# Side-chain substitutions in a minibinder against a DinB superfamily protein

The target is a DinB superfamily protein from Actinomycetes, or possibly one domain of it. Its site is built mostly from helices and loops and combines acidic patches, aromatic side chains and an arginine-bearing loop.

Target sequence: MTWTAPAVNRGDFPFGDDEGASLEAYLDFHRATLLLKCGGLTGEQLASRPLPSTSLTLLGLVRHLAENERWWFRRNFDKQAALGDLYCSQEHPDGDFDLGNAAGAREDFAVYTREVELARQVTLGRSLGEEFPGRTRNLTLRWVYLHMLEEYARHNGHADLLREAIDGRTGE

Starting minibinder, 68 residues: RRRDRGTDFSRLTPEEARERLREEFDLDDDDAEIFLRRLARTGQRTVDEFIELVPSPAFARIADKLER

This is the structural model for those sequences.
Amino acid sequence: MTWTAPAVNRGDFPFGDDEGASLEAYLDFHRATLLLKCGGLTGEQLASRPLPSTSLTLLGLVRHLAENERWWFRRNFDKQAALGDLYCSQEHPDGDFDLGNAAGAREDFAVYTREVELARQVTLGRSLGEEFPGRTRNLTLRWVYLHMLEEYARHNGHADLLREAIDGRTGE
Amino acid sequence: RRRDRGTDFSRLTPEEARERLREEFDLDDDDAEIFLRRLARTGQRTVDEFIELVPSPAFARIADKLER
């Protein structure tokens, strides 16, 4: 039996909440959108490079966003400094994108799901104004949400085009 | 000899970008390729954005060169 990426329910577009609830809901909307764009595809399709103008793959986006969830929410905001990278290394700095393959896709999706759940846990009840040190300046949890939204919006745009190139499916 | 960490690399040709990175930041072609590929995949455009947004330790060697 060939594994395929699971179908997901994305829920309604998040309108009209307080700032914190809106940021969280909008991020969850984009987290679900990424998985929606992968739903039903095989590991081979997810690891394929369907656009000649780029080496991006849907699997690479999943791996990249798992790395970002871990890096920003857990390693930086929550100060879990001892956590290592998931995919990137000194030997393979782009290991998130370059090292994904069809055989590992099921595990990569499990990792992504776990990192998202852990990111939710570390943000529960925390103030948007809470600061932590970035590399060159103090950053806030609010900034992390905004940056993650930027990451997801950009990469979900990539995912839209990648999915369409694989099997013609369209939509946000 | 460090210059403008705010240069927008998306406005340069690949050859212009490599030359700028070699001249201003002492990156050889291999390290410049790593930097530029990461920017292209992540949407960052400047050295400052890379240093802040594409975190060490996986990129520490390149980030250290860029900060010098």
């Amino acid at each position: 039996m060939t594994w395929t990426a699971p179908a997901v329910n994305r829920g309604d577009f998040p309108f009209g909440d307080d700032e914190g609830a809106s940021l969280e809901a909008y991020l969850d909307f984009h987290r679900a959108t990424l998985l929606l764009k992968c739903g039903g595809l095989t590991g081979e399709q997810l690891a394929s490079r369907p656009l000649p103008s780029t080496s991006l793959t849907l699997l690479g986006l999943v791996r990249h966003l798992a790395e970002n969830e871990r890096w920003w929410f857990r390693r930086n905001f929550d100060k879990q400094a001892a956590l290592g990278d998931l995919y990137c290394s000194q030997e393979h700095p782009d290991g998130d994108f370059d090292l994904g393959n069809a055989a590992g896709a099921r595990e990569d999706f499990a990792v992504y799901t776990r990192e998202v759940e852990l990111a939710r846990q570390v943000t529960l009840g925390r103030s948007l104004g809470e600061e932590f040190p970035g590399r060159t300046r103090n950053l806030t949890l609010r900034w992390v949400y905004l940056h993650m939204l930027e990451e997801y919006a950009r990469h979900n745009g990539h995912a839209d085009l990648l999915r369409e190139a694989i099997d013609g499916r369209t939509g946000e | 000899r460090r210059r403008d960490r705010g240069t927008d690399f998306s406005r340069l040709t690949p050859e212009e970008a490599r030359e700028r990175l070699r001249e201003e930041f002492d990156l050889d072609d291999d390290d410049a390729e790593i930097f530029l590929r990461r920017l292209a995949r992540t949407g960052q455009r400047t050295v400052d954005e890379f240093i802040e947004l594409v975190p060490s330790p996986a990129f520490a060697r390149i980030a250290d060169k860029l900060e010098r």

All structures and effects on binding described here come from computation rather than measurement.

In the starting model, binder Arg37, Arg38 and Arg41 in helix 2 face target Asp94, Asp96 and Asp98. Binder helix 3 meets target Arg135, Thr136, Trp143 and His147, and the following loop runs past target Trp71, Cys88 and Pro93. Each variant is made from the running best, initially the starting design, and compared with it.

## Helices 2 to 4 and their connecting loops

E52R, in helix 3, makes predicted affinity fall sharply. Binder Glu52 lies against target Arg135 and Thr136, hydrogen bonding to their backbone and to the threonine side chain, whereas the arginine variant cannot be placed reliably on the target. The charge reversal probably removes hydrogen bond acceptors while bringing a cation to an already positive loop.

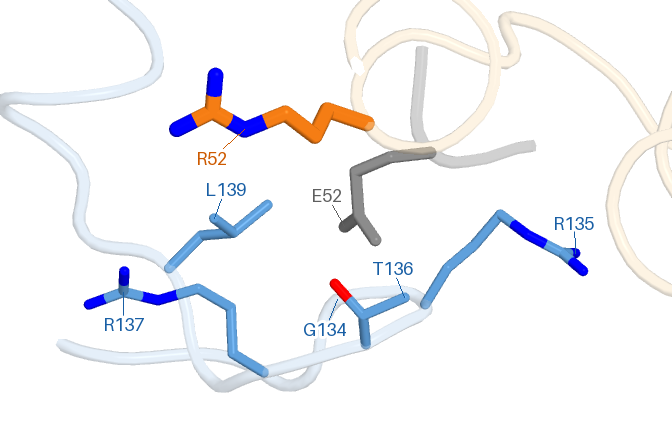
E52R beside target Arg135, Thr136 and Arg137, with the old side chain in gray, the new one in orange and target residues in blue. Dashes in these pictures mark polar contacts in a single prediction; the text goes by what most predictions agree on, which may be fewer bonds.

Q44R, in the loop after helix 2, is combined with A63I in helix 4, and the predicted effect is positive. Binder Gln44 only grazes target His147 and Glu151, while Arg44 forms a salt bridge with Glu151 despite the nearby positive charge of target Arg154. Binder Ile63 rests against target Arg135, which alanine hardly reaches, although binder Asp64 loses its salt bridge to that residue. Either substitution could account for the gain, and both enter the running best.

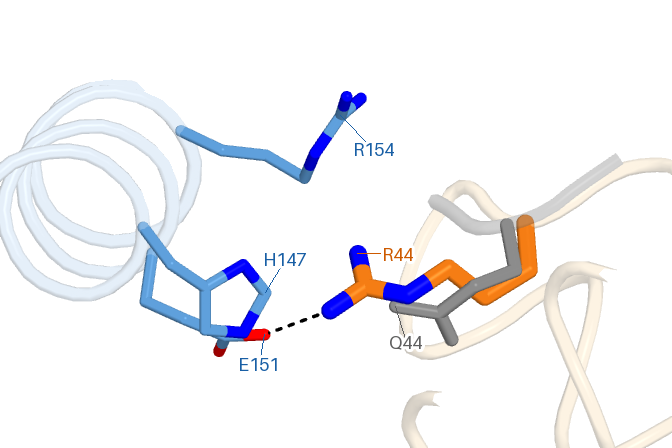
Q44R with target His147, Glu151 and Arg154.

With V54R, in the loop after helix 3, predicted affinity falls steeply. Binder Val54 makes only marginal contact with target Trp71, and the variant yields no dependable model of the complex. A long, charged side chain may be hard to accommodate beside this aromatic surface.

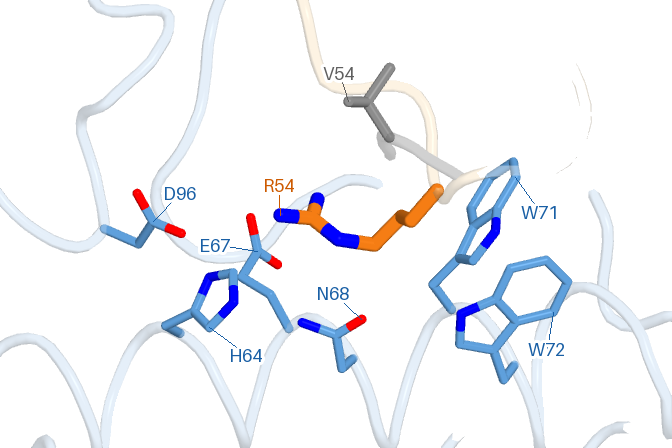
V54R among target Glu67, Asn68, Trp71 and Trp72.

The helix 2 substitution R41N has a strongly negative predicted effect. Binder Arg41 forms salt bridges with target Asp94 and Asp98, hydrogen bonds to target Ser55 and lies against Phe97. With asparagine, the binding arrangement becomes uncertain. A short, neutral amide presumably cannot span these partners or complement the acidic patch.

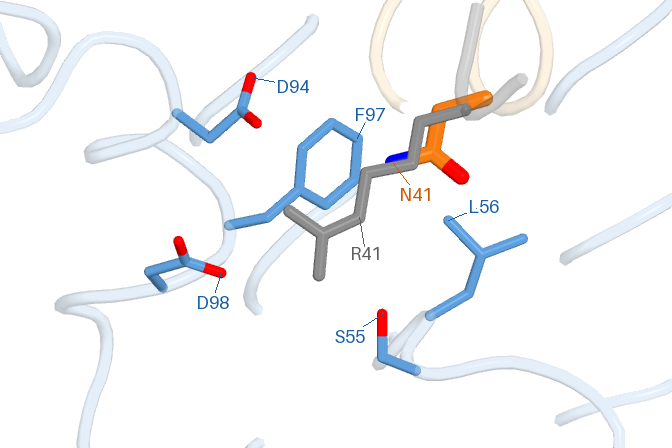
R41N with target Ser55, Asp94, Phe97 and Asp98.

D48E lengthens an acidic side chain in helix 3, and predicted affinity rises. Neither residue holds a steady target contact in this comparison, so direct contacts do not explain the result. Elsewhere, binder Thr42 and Val54 gain backbone hydrogen bonds to target Arg154 and Trp71, respectively, and binder Pro55 meets target Glu67, suggesting a small shift in how the binder sits. Glu48 is carried forward.

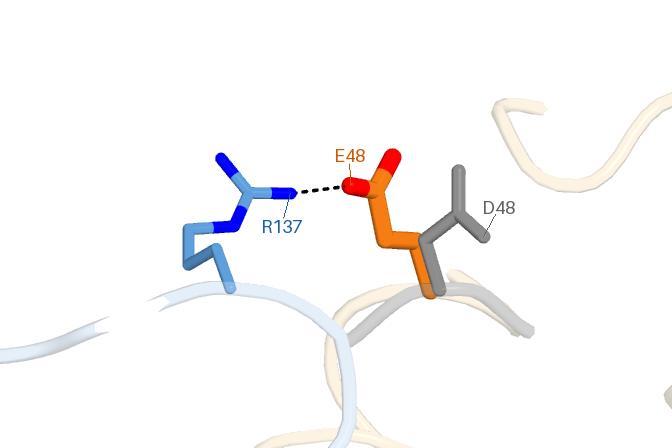
D48E shown with target Arg137.

For G43Q, just after helix 2, the predicted effect is strongly negative. Binder Gly43 only brushes target Arg154, and the glutamine variant has no well-defined position on the target. The turn may need a backbone shape that glycine adopts easily, or may lack room for a side chain.

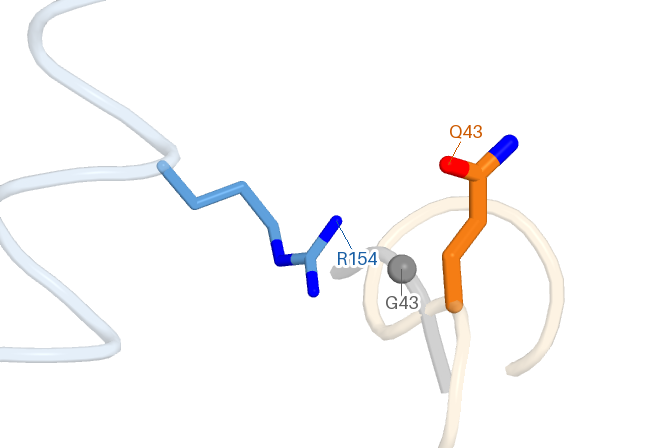
G43Q near target Arg154, with the variant overlaid on the earlier design's pose.

When I51Q in helix 3 is paired with F59R in the following loop, predicted affinity falls by a wide margin. Binder Ile51 lies against target Arg135 and binder Phe59 against target Pro93, but the new residues cannot be placed with confidence. Both changes exchange a hydrophobic group for a polar one, a plausible cost that cannot be divided between them.

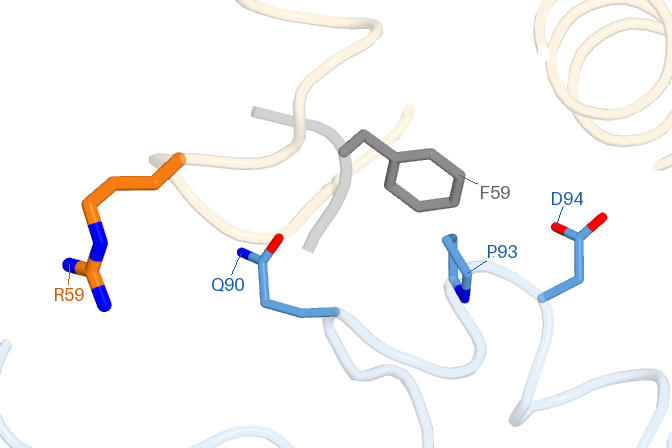
F59R near target Gln90, Pro93 and Asp94, with the variant overlaid on the earlier design's pose.

The loop substitution R44K and the helix 4 substitution I63D together have a large negative predicted effect. In the running best, binder Arg44 pairs with target Glu150 and Glu151, and binder Ile63 leans on target Arg135. The variant gives no trustworthy complex. Lysine keeps the charge but lacks arginine's broad hydrogen bonding group, and aspartate gives up nonpolar surface, so either could be responsible.

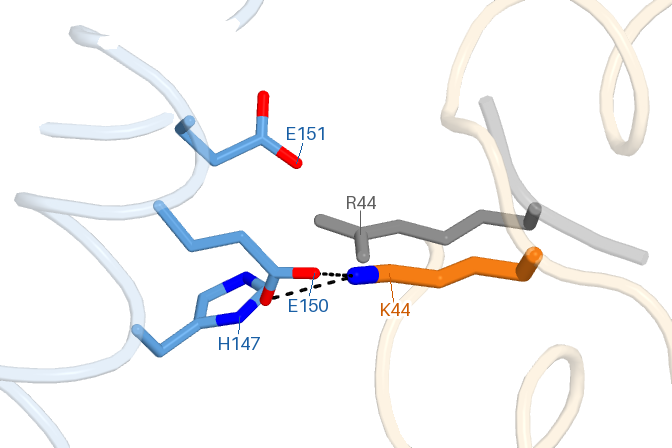
R44K with target His147, Glu150 and Glu151.

## The loop before helix 4 and the surrounding helices

P57D places a carboxylate in the loop before helix 4, and predicted affinity rises. Binder Asp57 keeps proline's contact with target Trp71 and adds a salt bridge to target Arg75 and a backbone hydrogen bond to Asp85. These gains appear to outweigh the like charge of Asp85. Binder Glu52 also gains contacts with target Arg135, and binder Leu53 with target Trp72, while the recently acquired contacts of binder Val54 and Pro55 disappear. This variant becomes the running best.

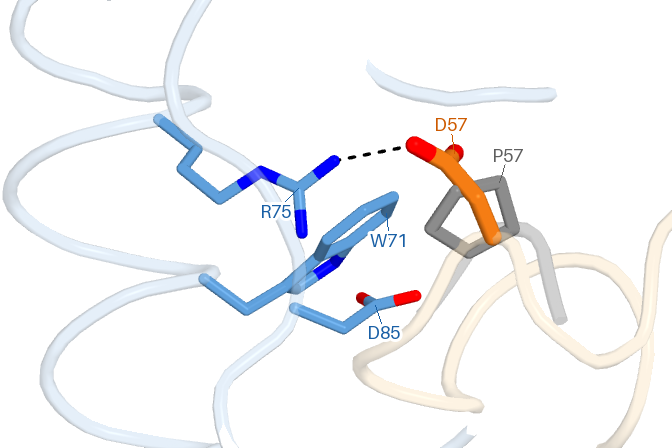
P57D with target Trp71, Arg75 and Asp85.

A60L, in helix 4, leaves predicted affinity essentially unchanged. Binder Ala60 has no persistent target contact, and leucine only skims target Arg135. That arginine gains a salt bridge with binder Asp57 but loses its packing with binder Glu52, changes that may offset each other. The running best keeps alanine.

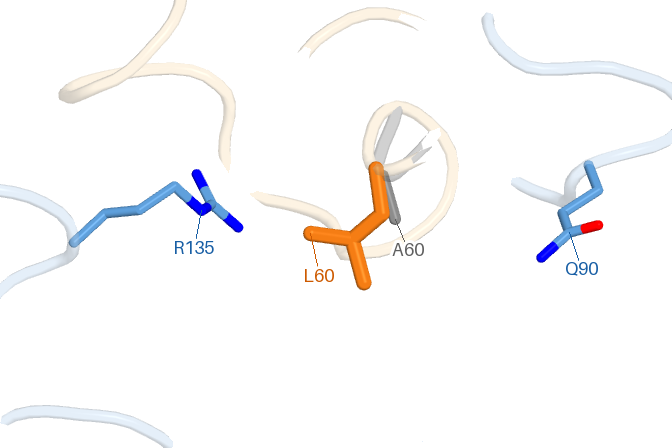
A60L with target Gln90 and Arg135.

Combining I51M in helix 3 with A60Y in helix 4 has a negative predicted effect. Binder Ile51 both nestles against target Arg135 and makes a backbone hydrogen bond to it, whereas methionine only glances off Arg135 and Thr136. Binder Tyr60 gains contact with target Gln90. The looser fit at position 51 is a plausible cause, although the pair does not isolate it.

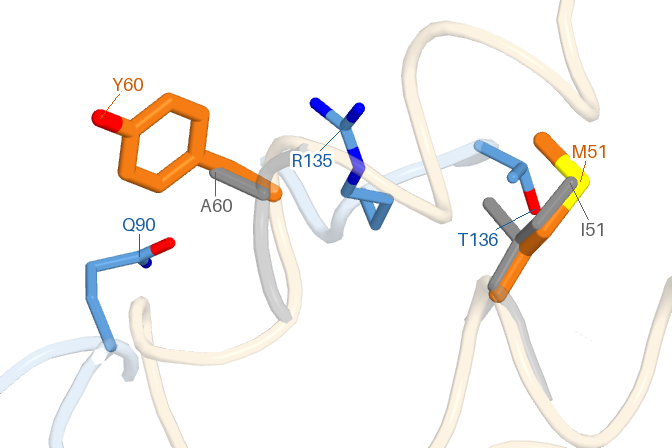
I51M and A60Y with target Gln90, Arg135 and Thr136.

With R41H in helix 2 and D57R in the loop, predicted affinity falls sharply. Binder His41 still reaches target Ser55, Asp94 and Phe97 but lacks the salt bridges to Asp94 and Asp98. Binder Arg57 stays against target Trp71 and adds a hydrogen bond to the backbone of Ala81, yet sets a positive charge beside target Arg75. Charge pairing is thus lost in separate regions, and both losses may contribute.

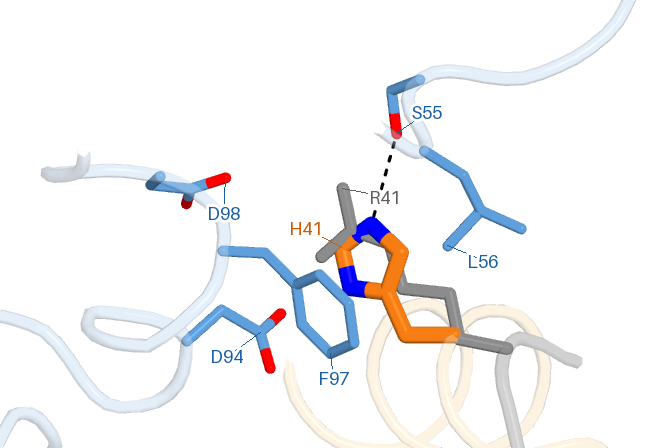
R41H with target Ser55, Asp94, Phe97 and Asp98.

A58S adds a hydroxyl to the same loop, and the predicted effect is negative. Like alanine, binder Ser58 sits against target Cys88 and Ser89, and it also hydrogen bonds to the backbone of Pro93. Binder Glu52 meanwhile loses its packing with target Arg135. The new bond may not repay the cost of taking a hydroxyl out of water and fitting it into a tight space.

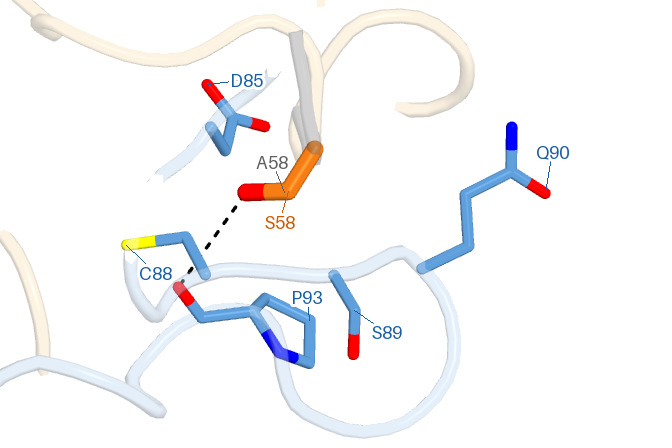
A58S with target Cys88, Ser89 and Pro93.

With A58L at that position, predicted affinity falls steeply. Alanine's fit against target Cys88 and Ser89 gives way to a complex too uncertain to interpret. Taken with the serine result, this suggests room for little more than a methyl group.

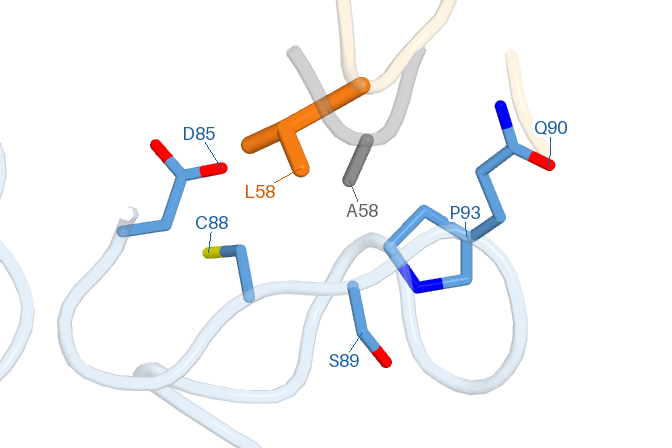
A58L among target Asp85, Cys88, Ser89 and Pro93.

## Around the target's acidic patch and arginine-bearing loop

G43D, in the turn after helix 2, has a strongly negative predicted effect. Target Arg154, which binder Gly43 scarcely reaches, might seem a natural partner for aspartate, but no reliable binding arrangement emerges. Because glutamine fares similarly, backbone shape or space probably matters more here than charge.

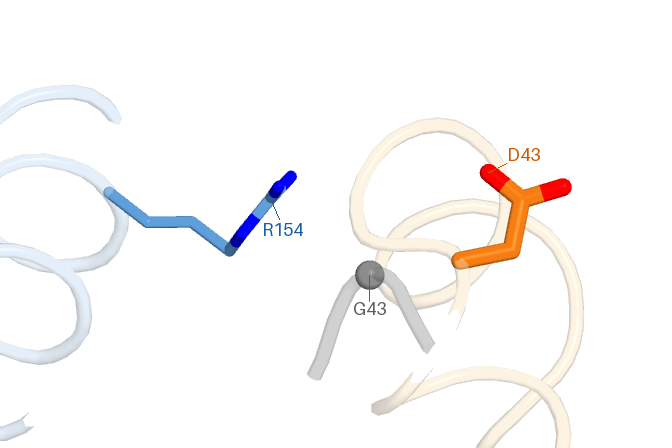
G43D near target Arg154, with the variant overlaid on the earlier design's pose.

R41H is next paired with D57P, which restores the original loop proline, and predicted affinity falls greatly. Binder His41 hydrogen bonds to target Ser55 and Asp94 but makes no salt bridges. Binder Pro57 touches target Trp71 and Arg75 without aspartate's charge pairing. Binder Arg38 and Thr42 also lose contact with target Phe97, suggesting that helix 2 sits less snugly.

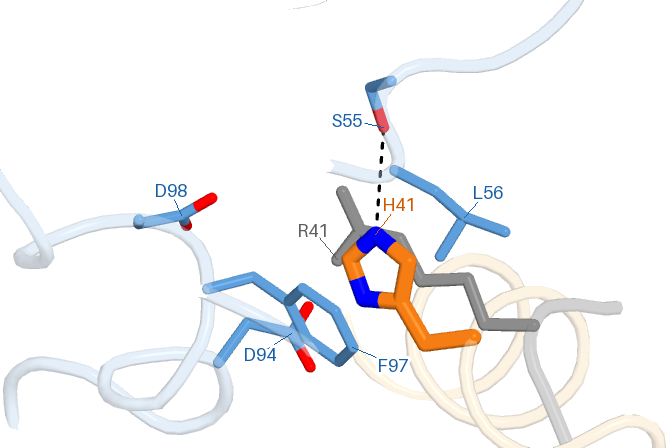
R41H beside target Ser55, Leu56, Asp94, Phe97 and Asp98.

For I51Y, in helix 3, the predicted effect is negative. Tyrosine preserves isoleucine's contacts with target Arg135 and extends to Thr136. However, neighboring binder Glu52 loses its hydrogen bonds to the backbone of those residues and its packing with Arg135. The larger ring seems to gain contact at its neighbor's expense.

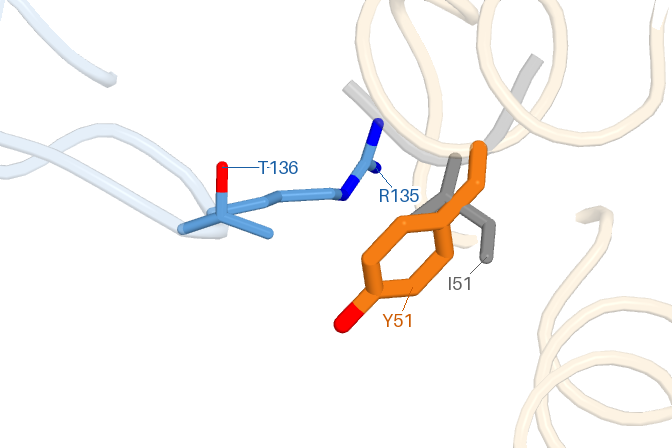
I51Y with target Arg135 and Thr136.

When R41H is made alone, predicted affinity falls. Histidine retains the hydrogen bond to target Ser55 and the contacts with target Leu56 and Phe97, but not the salt bridges to Asp94 and Asp98, pointing to arginine's charge and reach as the missing features. The fall is smaller than when position 57 also changes, which supports a separate contribution from binder Asp57.

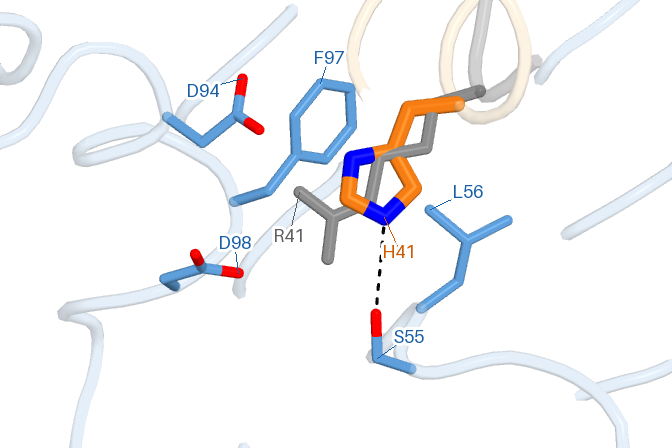
R41H among target Ser55, Leu56, Asp94, Phe97 and Asp98.

## The whole interface

The best design overall carries Q44R, D48E, P57D and A63I. Its predicted affinity is far above that of the starting design, and its interface is modelled with confidence.

Final sequence: RRRDRGTDFSRLTPEEARERLREEFDLDDDDAEIFLRRLARTGRRTVEEFIELVPSDAFARIIDKLER

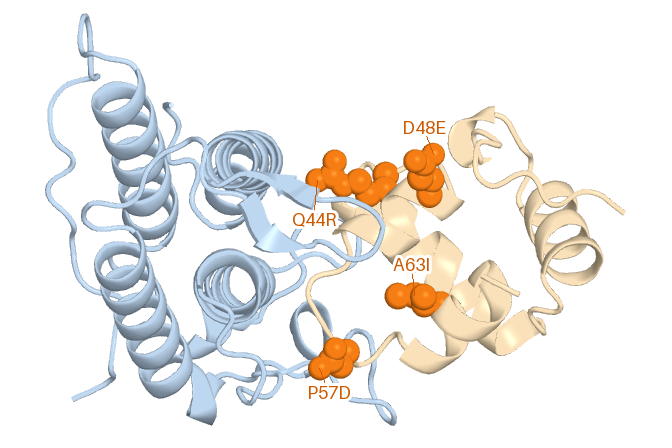
The final complex, with the target in pale blue, the binder in pale orange and the side chains that differ from the start as orange spheres.

The predictions favor a binder that matches the target's charges patch by patch. Arginines at binder positions 37, 38 and 41 complement target Asp94, Asp96 and Asp98, while binder Arg44 pairs with target Glu150 and Glu151. Acidic residues suit the basic regions: binder Asp57 pairs with target Arg75, and in the final model binder Glu48 and Glu52 both reach target Arg137, with Glu52 also holding the adjacent target backbone.

Between these patches, the models favor nonpolar side chains of fitting size. Binder Ile51 and Ile63 lie against target Arg135, binder Leu53 against target Trp72, Trp143 and His147, and binder Ile34 and Phe59 against target Pro93. Positions 34, 37, 38 and 53 are untested, and 44, 59 and 63 change only in paired substitutions, so their individual roles are less certain.

The predictions disfavor enlarging binder Gly43 or Ala58, placing arginine at position 52 or 54, replacing Ile51 with tyrosine, and trading Arg41 for a shorter, largely neutral residue. As the Ser58 and Tyr51 variants suggest, an added contact need not raise predicted affinity when it disturbs those already in place.